User: The target is a pseudouridine synthase from Bacteroidota, possibly a single domain: MNEKKSNNKGEKPKRKAGTYKKAPLRKPNFKKPNTPKNNPHTKADDGKIRLNKFLAQAGIASRREADVLISTGVVTVNGKIITEMGFKVSPEDKVTYGGESIKSEKKVYLLMNKPKDFITTADDPFGRRTVLQLLGKLKQRVYPVGRLDRATTGVLMLTNDGDLTKKLTHPKFGVKKIYNVHLDKNVTSTHLEHLCDGFELEDGFTKADVAAYVTSNGDKKNQIGIELHSGKNRIIRRMFEHLGYNVVKLDRVYFAGLTKKDMARGQWRFLSDKEVGLLKMNQS

The starting design is a 64-residue minibinder: RRRRRRRRRRRILTELIEKYFELSKKYEEFISSGNKNDKDFKELKKKYEKVRSELFKFLLPLSR

Predicted structure:
Amino acid sequence: MNEKKSNNKGEKPKRKAGTYKKAPLRKPNFKKPNTPKNNPHTKADDGKIRLNKFLAQAGIASRREADVLISTGVVTVNGKIITEMGFKVSPEDKVTYGGESIKSEKKVYLLMNKPKDFITTADDPFGRRTVLQLLGKLKQRVYPVGRLDRATTGVLMLTNDGDLTKKLTHPKFGVKKIYNVHLDKNVTSTHLEHLCDGFELEDGFTKADVAAYVTSNGDKKNQIGIELHSGKNRIIRRMFEHLGYNVVKLDRVYFAGLTKKDMARGQWRFLSDKEVGLLKMNQS
Amino acid sequence: RRRRRRRRRRRILTELIEKYFELSKKYEEFISSGNKNDKDFKELKKKYEKVRSELFKFLLPLSR
């Protein structure tokens, strides 16, 4: 059984050295103060990855759940039961789970122009339509990168690349998003300033990076372009509700370098190699 | 004719997104370091804000 000797990736601290909960730094002396550094040079490494990551990439479990599975002895590598944490496998290794051979899936990266009234989670107790239903013949299992509310439309990325998903959704990286917002009435210039100054919502302080009128002529000032880097739940809708407005339409036009240019609602495509490369560079 | 105009606009948008992405990353790195009086930071901020403004005009028809 493969045992993890040291925590490194994800900076998941060992529990204790041991007891620790939120390691600010955790490098030395808590035993395993691991300094599992981010590894910008690992691409040139031996091509091995940790077994728990392999299982997660294959869709068996999360990395934490995979550690549990490994420890219970249901995973083999080349016919040998592995319970060791931190065990590494290569592309040539034969991994089984429950007696069934597991292969790492090719990474795919999709862009969708999400239509209204589809949800971005597969775990819906009410059986509502999900964005995954729009993918049709795709063989690989993919998951949305981040979320768009059911009533929100626009740019949505999907992938089976868990590391990229984590990077693009983590608040630390501050991924930029731009929305086109239609309000129920004209928005005052003072309220545009307030959006950029920021205010407290029930889950903390928030602000827009930029807010500007989309249409500039006449008396129609009910359409706002807004940029922000927050992924908090319903953040655009809550910000405008705080100012006394209802959001009538919300359309994401930019996410992390991706746009919906030349895509109709409900359409999706693979990302180009250039787009994938841009996303994999250090963001923020 | 429509195809040529769409290709030119797409090329311009692609270049603008690449600049915006690069500048946004550098800007956030300076913000996290906290040194806002740096001459290089001020020049970066100005360039970033200009590129962001152009991107808004491309993605959101601000004058229409």

How does it sit?

Model: Two helices lie against the target. On the first, I17 and Y20 meet target Y254, while R6 and R10 pair with target D262, E18 with K274, and E28 with K176. On the second, L55 and L59 also meet Y254, F56 covers target I178 and V210, and L60 rests against V214. All structures and outcomes here are model predictions, untested by experiment.

User: What do S24Y, L55Y and R64S do?

Model: Predicted binding is much weaker, with no reliable pose. L55 originally lies against target Y254, where tyrosine may be too bulky, though the other replacements could also contribute. The starting design remains the incumbent.

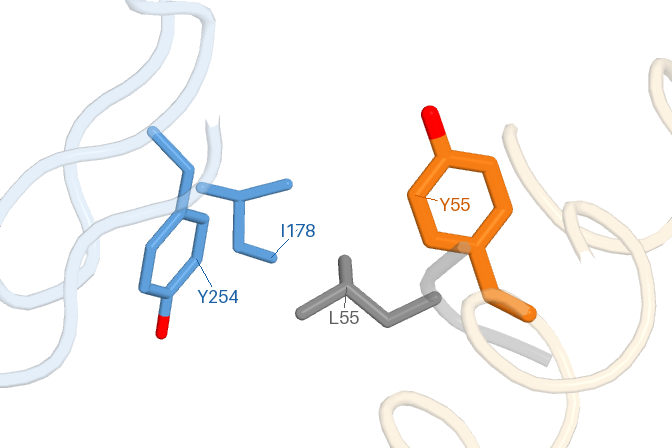
L55Y near target I178 and Y254, with the old side chain gray, the new one orange and target residues blue. These views use one predicted model apiece and draw its polar contacts as dashes; the description keeps to bonds found in a majority of the models.

User: And E28D, L59Y and P61V?

Model: The predicted effect is strongly negative, and the binder's placement becomes uncertain. Shortening E28 could break its salt bridge to target K176, while tyrosine may crowd L59's place among target V253, Y254 and T259.

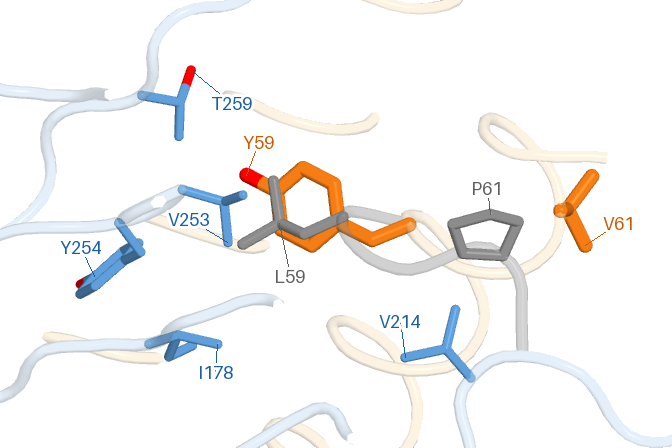
L59Y and P61V, overlaid on the earlier pose, near target V214, V253 and Y254.

User: What about R10Q, S24Q and P61E?

Model: This design comes out behind in the prediction. Neutral Q10 only grazes target D262, plausibly costing the attraction that arginine supplies. Q24 and E61 add no firm contact, and L59 loses target V253.

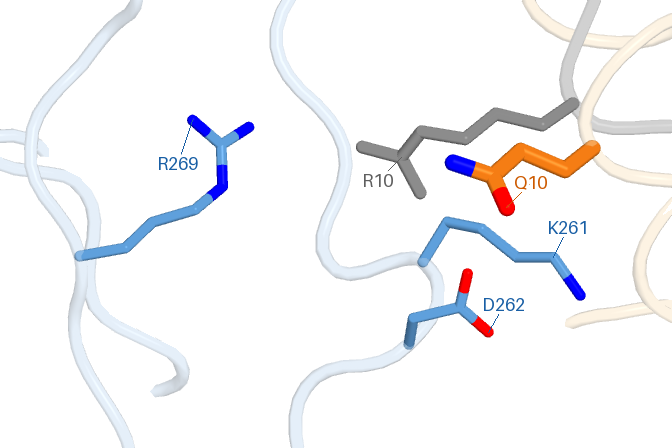
R10Q beside target K261, D262 and R269.

User: How do E18Q, K25N, E29D and F56Q fare?

Model: They are expected to reduce affinity. The binder adopts a different pose, with Q18 and Q56 hydrogen-bonding to the target backbone at Y213 and G257. Those bonds apparently cannot repay the loss of E18's salt bridge and F56's hydrophobic packing.

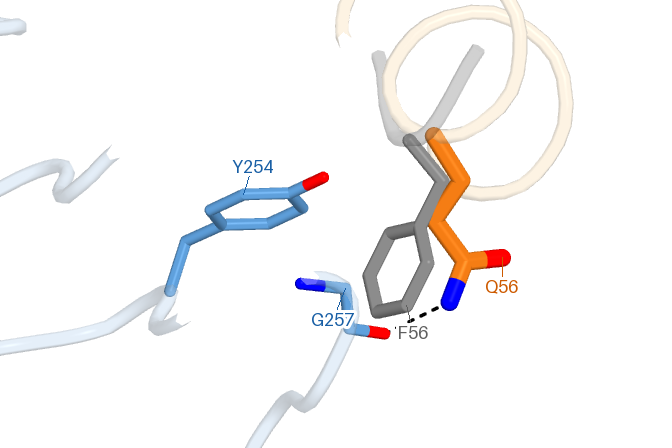
F56Q near target Y254 and G257, with the old binder overlaid on the new pose.

User: Suppose we take K25Y, R52Y, L59I and L62F.

Model: The design falls far behind in the prediction and has no dependable pose. Tyrosine cannot keep R52's salt bridge to target E227, and branched isoleucine may fit L59's site poorly. The individual effects cannot be separated.

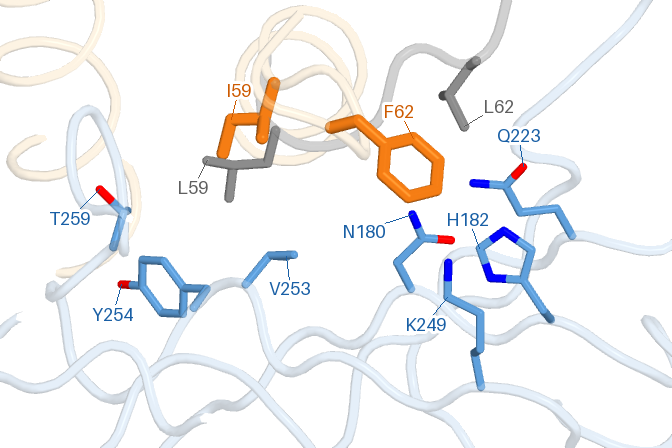
L59I and L62F, overlaid on the earlier pose, near target N180, V253 and Y254.

User: What happens with R6H, R10E and I17H?

Model: Predicted binding is far weaker, with no convincing arrangement. Both arginines that pair with target D262 are gone, and E10 may repel it. Histidine also puts a polar ring where I17 meets target Y254 and G257.

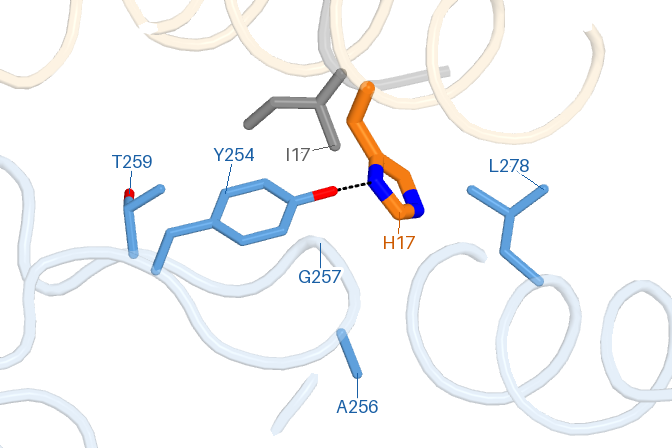
I17H among target Y254, A256 and G257.

User: And Y20D, F21T and P61L?

Model: The predicted effect is positive, making this design the incumbent. D20 trades tyrosine's packing and its hydrogen bond to target E227 for a salt bridge with target K176. The smaller T21 keeps target L278 but leaves A256. L61 has no lasting contact, though removing proline may regularize the helix. As the pose shifts, L13 reaches target T259 and L62 reaches K261, while R52 loses its salt bridge. No single replacement can take the credit.

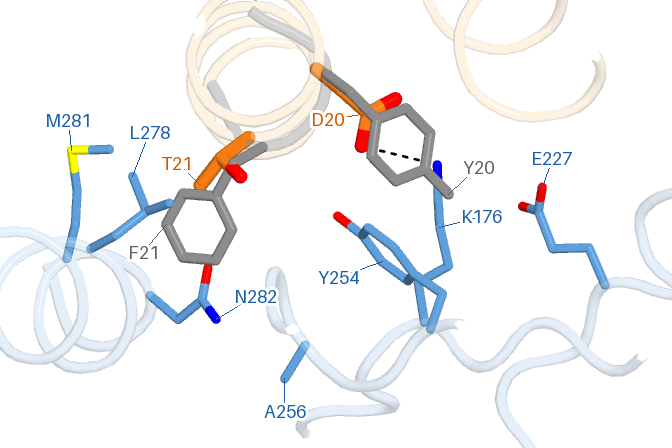
F21T and Y20D near target K176, E227 and L278.

User: What do S32M, R52K and L55F do from there?

Model: They are expected to reduce affinity sharply, leaving the pose unresolved. In the incumbent, R52 touches target E227 and L55 touches Y254. An aromatic ring at 55 again accompanies a large loss, hinting at limited room.

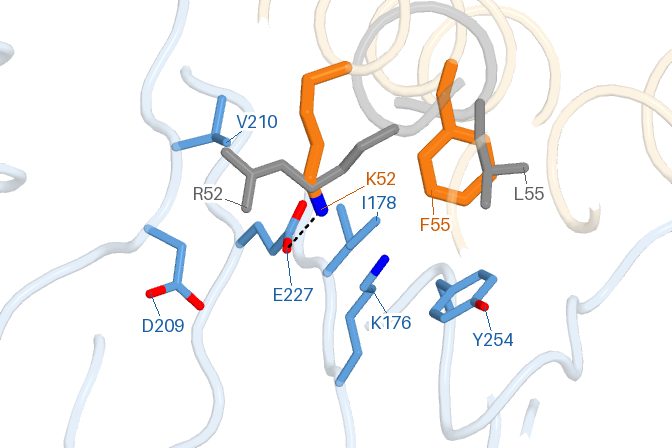
R52K and L55F near target E227 and Y254.

User: How about K25Y, F56W, L59I and L60D?

Model: Predicted binding is weaker. In a different pose, Y25 reaches target M281 and N282, and W56 keeps phenylalanine's partners while hydrogen-bonding to target E227. However, I59 leaves target Y254 and D60 only brushes V214. A charge probably suits that nonpolar spot poorly.

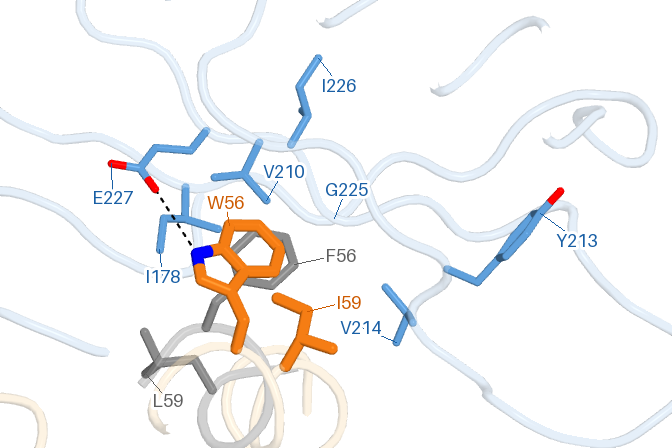
F56W and L59I near target I178, V214 and E227.

User: What about D20Y, F56H and L60F?

Model: Predicted binding is essentially unchanged, so the incumbent stays. Y20 gives up the salt bridge to target K176 and hydrogen-bonds to E227. H56 also bonds to E227 but covers less of the target, while F60 spreads onto target I178, Y179, N180 and V253. Gains and losses may cancel.

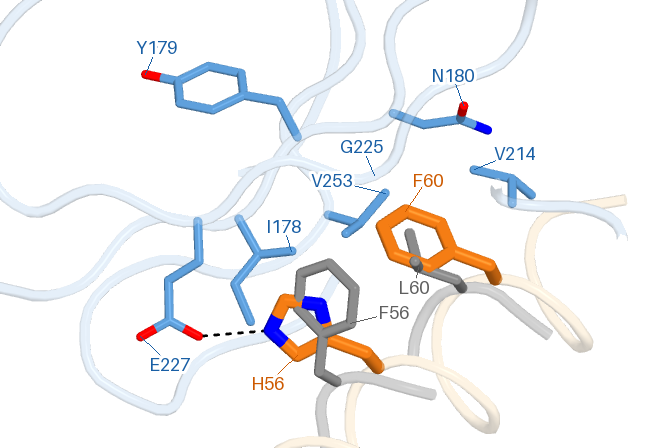
F56H and L60F near target I178, N180 and E227.

User: And E18A, L55N, F56Y and L60I?

Model: The predicted effect is heavily negative, and no trustworthy pose emerges. Alanine cannot pair with target K274 as E18 does, and N55 and Y56 bring polar groups into hydrophobic contacts, so several causes are plausible.

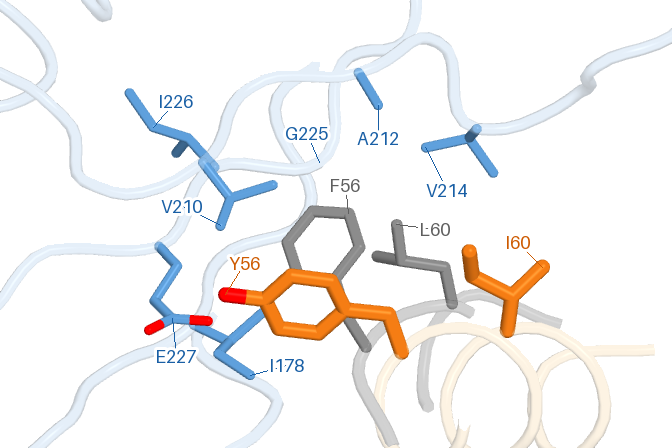
F56Y and L60I, overlaid on the earlier pose, near target I178, V210 and V214.

User: What comes of R6Y, I17Y, T21I and E28Q?

Model: This design comes out far behind in the prediction, without a settled placement. R6 and E28 make little contact in the incumbent, so suspicion falls on enlarging I17, beside target Y254 and G257, or T21, beside L278.

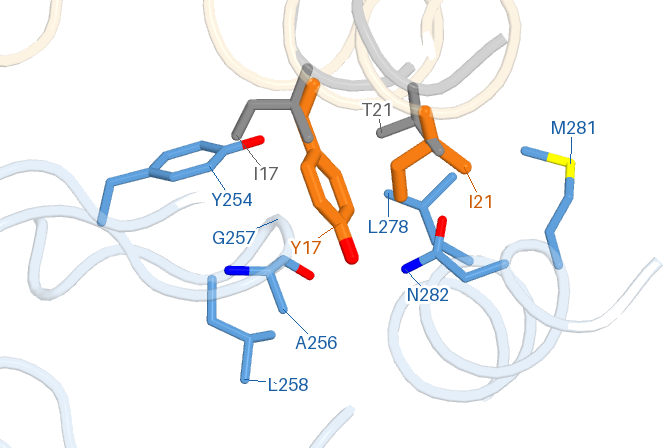
I17Y and T21I, overlaid on the earlier pose, near target Y254, G257 and L278.

User: Consider S32A, K36T and F56H.

Model: Predicted binding is much weaker, and the pose is uncertain. Binder S32 and K36 scarcely engage the target, which points toward the loss of F56's broad hydrophobic contact. The earlier design tolerating H56 also has F60, which may compensate.

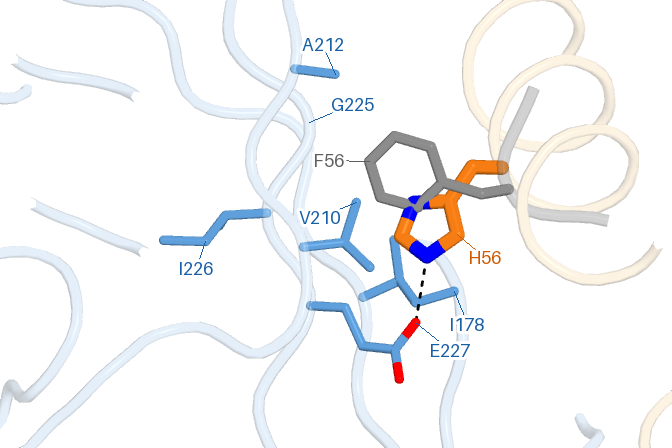
F56H among target I178, V210 and E227.

User: What do K25M, K36T, D38S and S63F do?

Model: They are expected to enhance affinity, and this design becomes the incumbent. Where S63 only hydrogen-bonds to target N180, F63 bonds to it through the backbone and lays its ring against target V253, T259, K260 and K261. M25 settles against target M281, which lysine merely grazes. The pose shifts, and R52 regains its bridge to target E227, though near the like-charged K176. With T36 and S38 making no lasting contact, added nonpolar packing is the likeliest explanation.

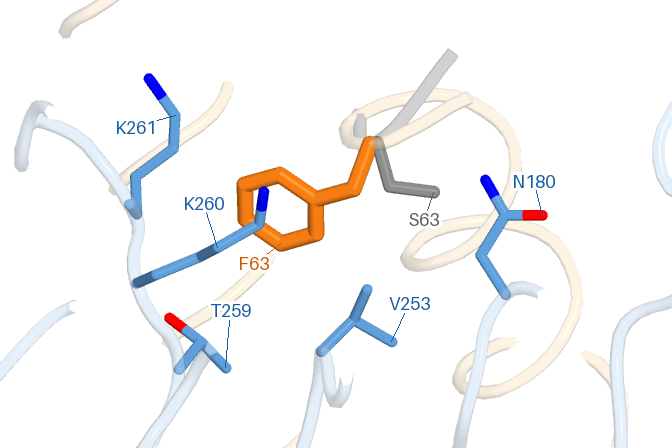
S63F among target N180, V253, T259, K260 and K261.

User: And R10K, L60V and L62W?

Model: The predicted effect is negative. K10 keeps the salt bridge to target D262, and V60 still meets V214 and G225, adding a backbone hydrogen bond to N180. W62 loses leucine's contact with target K261. That may matter, but the contacts do not fully explain the drop.

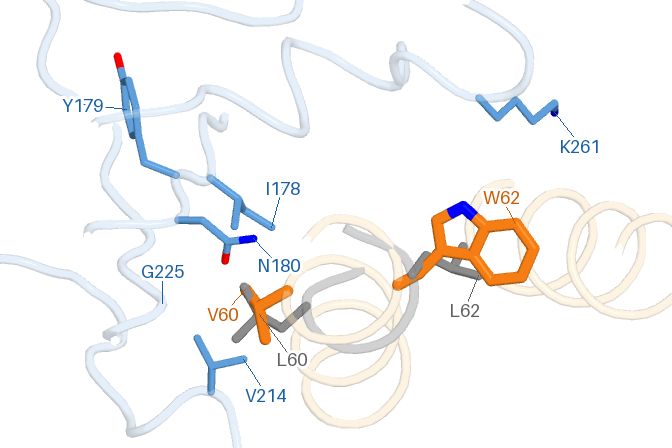
L60V and L62W near target N180, V214 and K261.

User: How do D20Y, N37K and F56H fare?

Model: They come out far behind in the prediction. Y20 exchanges the salt bridge to target K176 for packing and a hydrogen bond to E227. H56 also bonds to E227 but loses target G225 and I226, while R52 loses its salt bridge. K37 has no stable partner. The new hydrogen bonds seem a poor substitute.

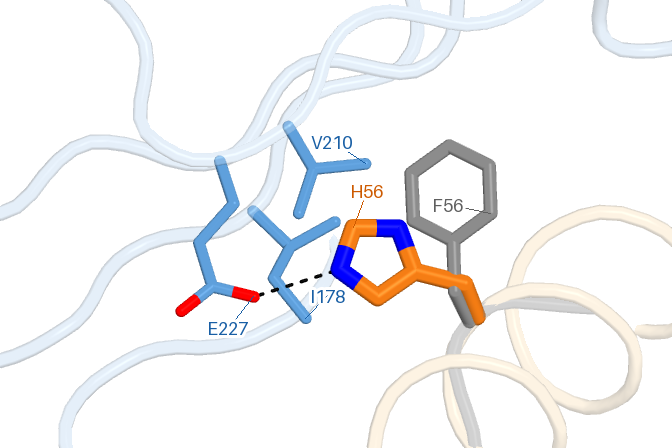
F56H near target I178, V210 and E227, with the old binder overlaid on the new pose.

User: What about T14D, D20Y and N37K?

Model: Predicted binding is weaker. D14 gains a salt bridge to target K261, but Y20 abandons K176 and rests against Y254. R52's bridge and F63's hydrogen bond also disappear. The drop is milder than in the previous design, perhaps because F56 remains, though D14 could help too.

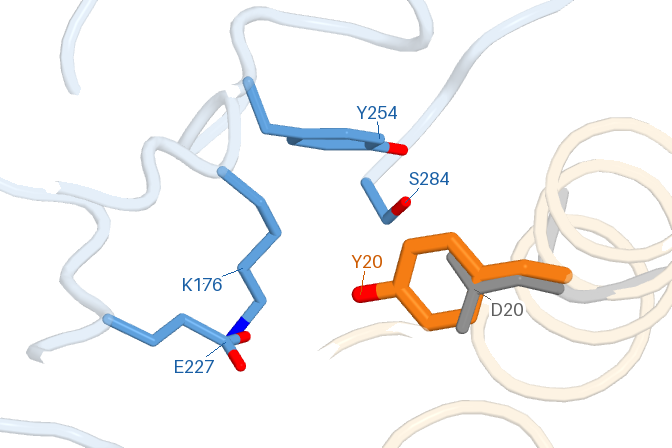
D20Y near target K176, E227 and Y254.

User: Which design is best overall?

Model: The incumbent, carrying Y20D, F21T, K25M, K36T, D38S, P61L and S63F: RRRRRRRRRRRILTELIEKDTELSMKYEEFISSGNTNSKDFKELKKKYEKVRSELFKFLLLLFR

Its interface is confidently modelled, and its predicted binding is much stronger than the starting design's.

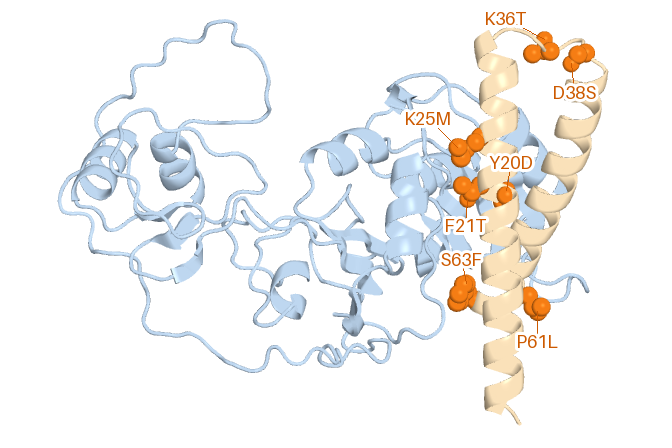
The final complex, with the target pale blue, the binder pale orange and side chains that differ from the start as orange spheres.

User: So what does this target want from a binder?

Model: The predictions favor a hydrophobic center: aliphatic I17, L55 and L59 around target Y254, phenylalanine at 56 over target I178 and V210, and a nonpolar residue at 60 against V214. They also favor extending that surface, with F63 near target V253, L13 and L62 against K261, and M25 against M281. Around it, they favor complementary charges: binder R10 with target D262, E18 with K274, D20 with K176, and R52 with E227.

They disfavor designs with rings at 17, 55 or 59, a charge at 60, or a polar residue at 56 without compensating packing. Because the replacements come in groups, these preferences remain inferences, but trading hydrophobic coverage or salt bridges for new hydrogen bonds is generally not favored.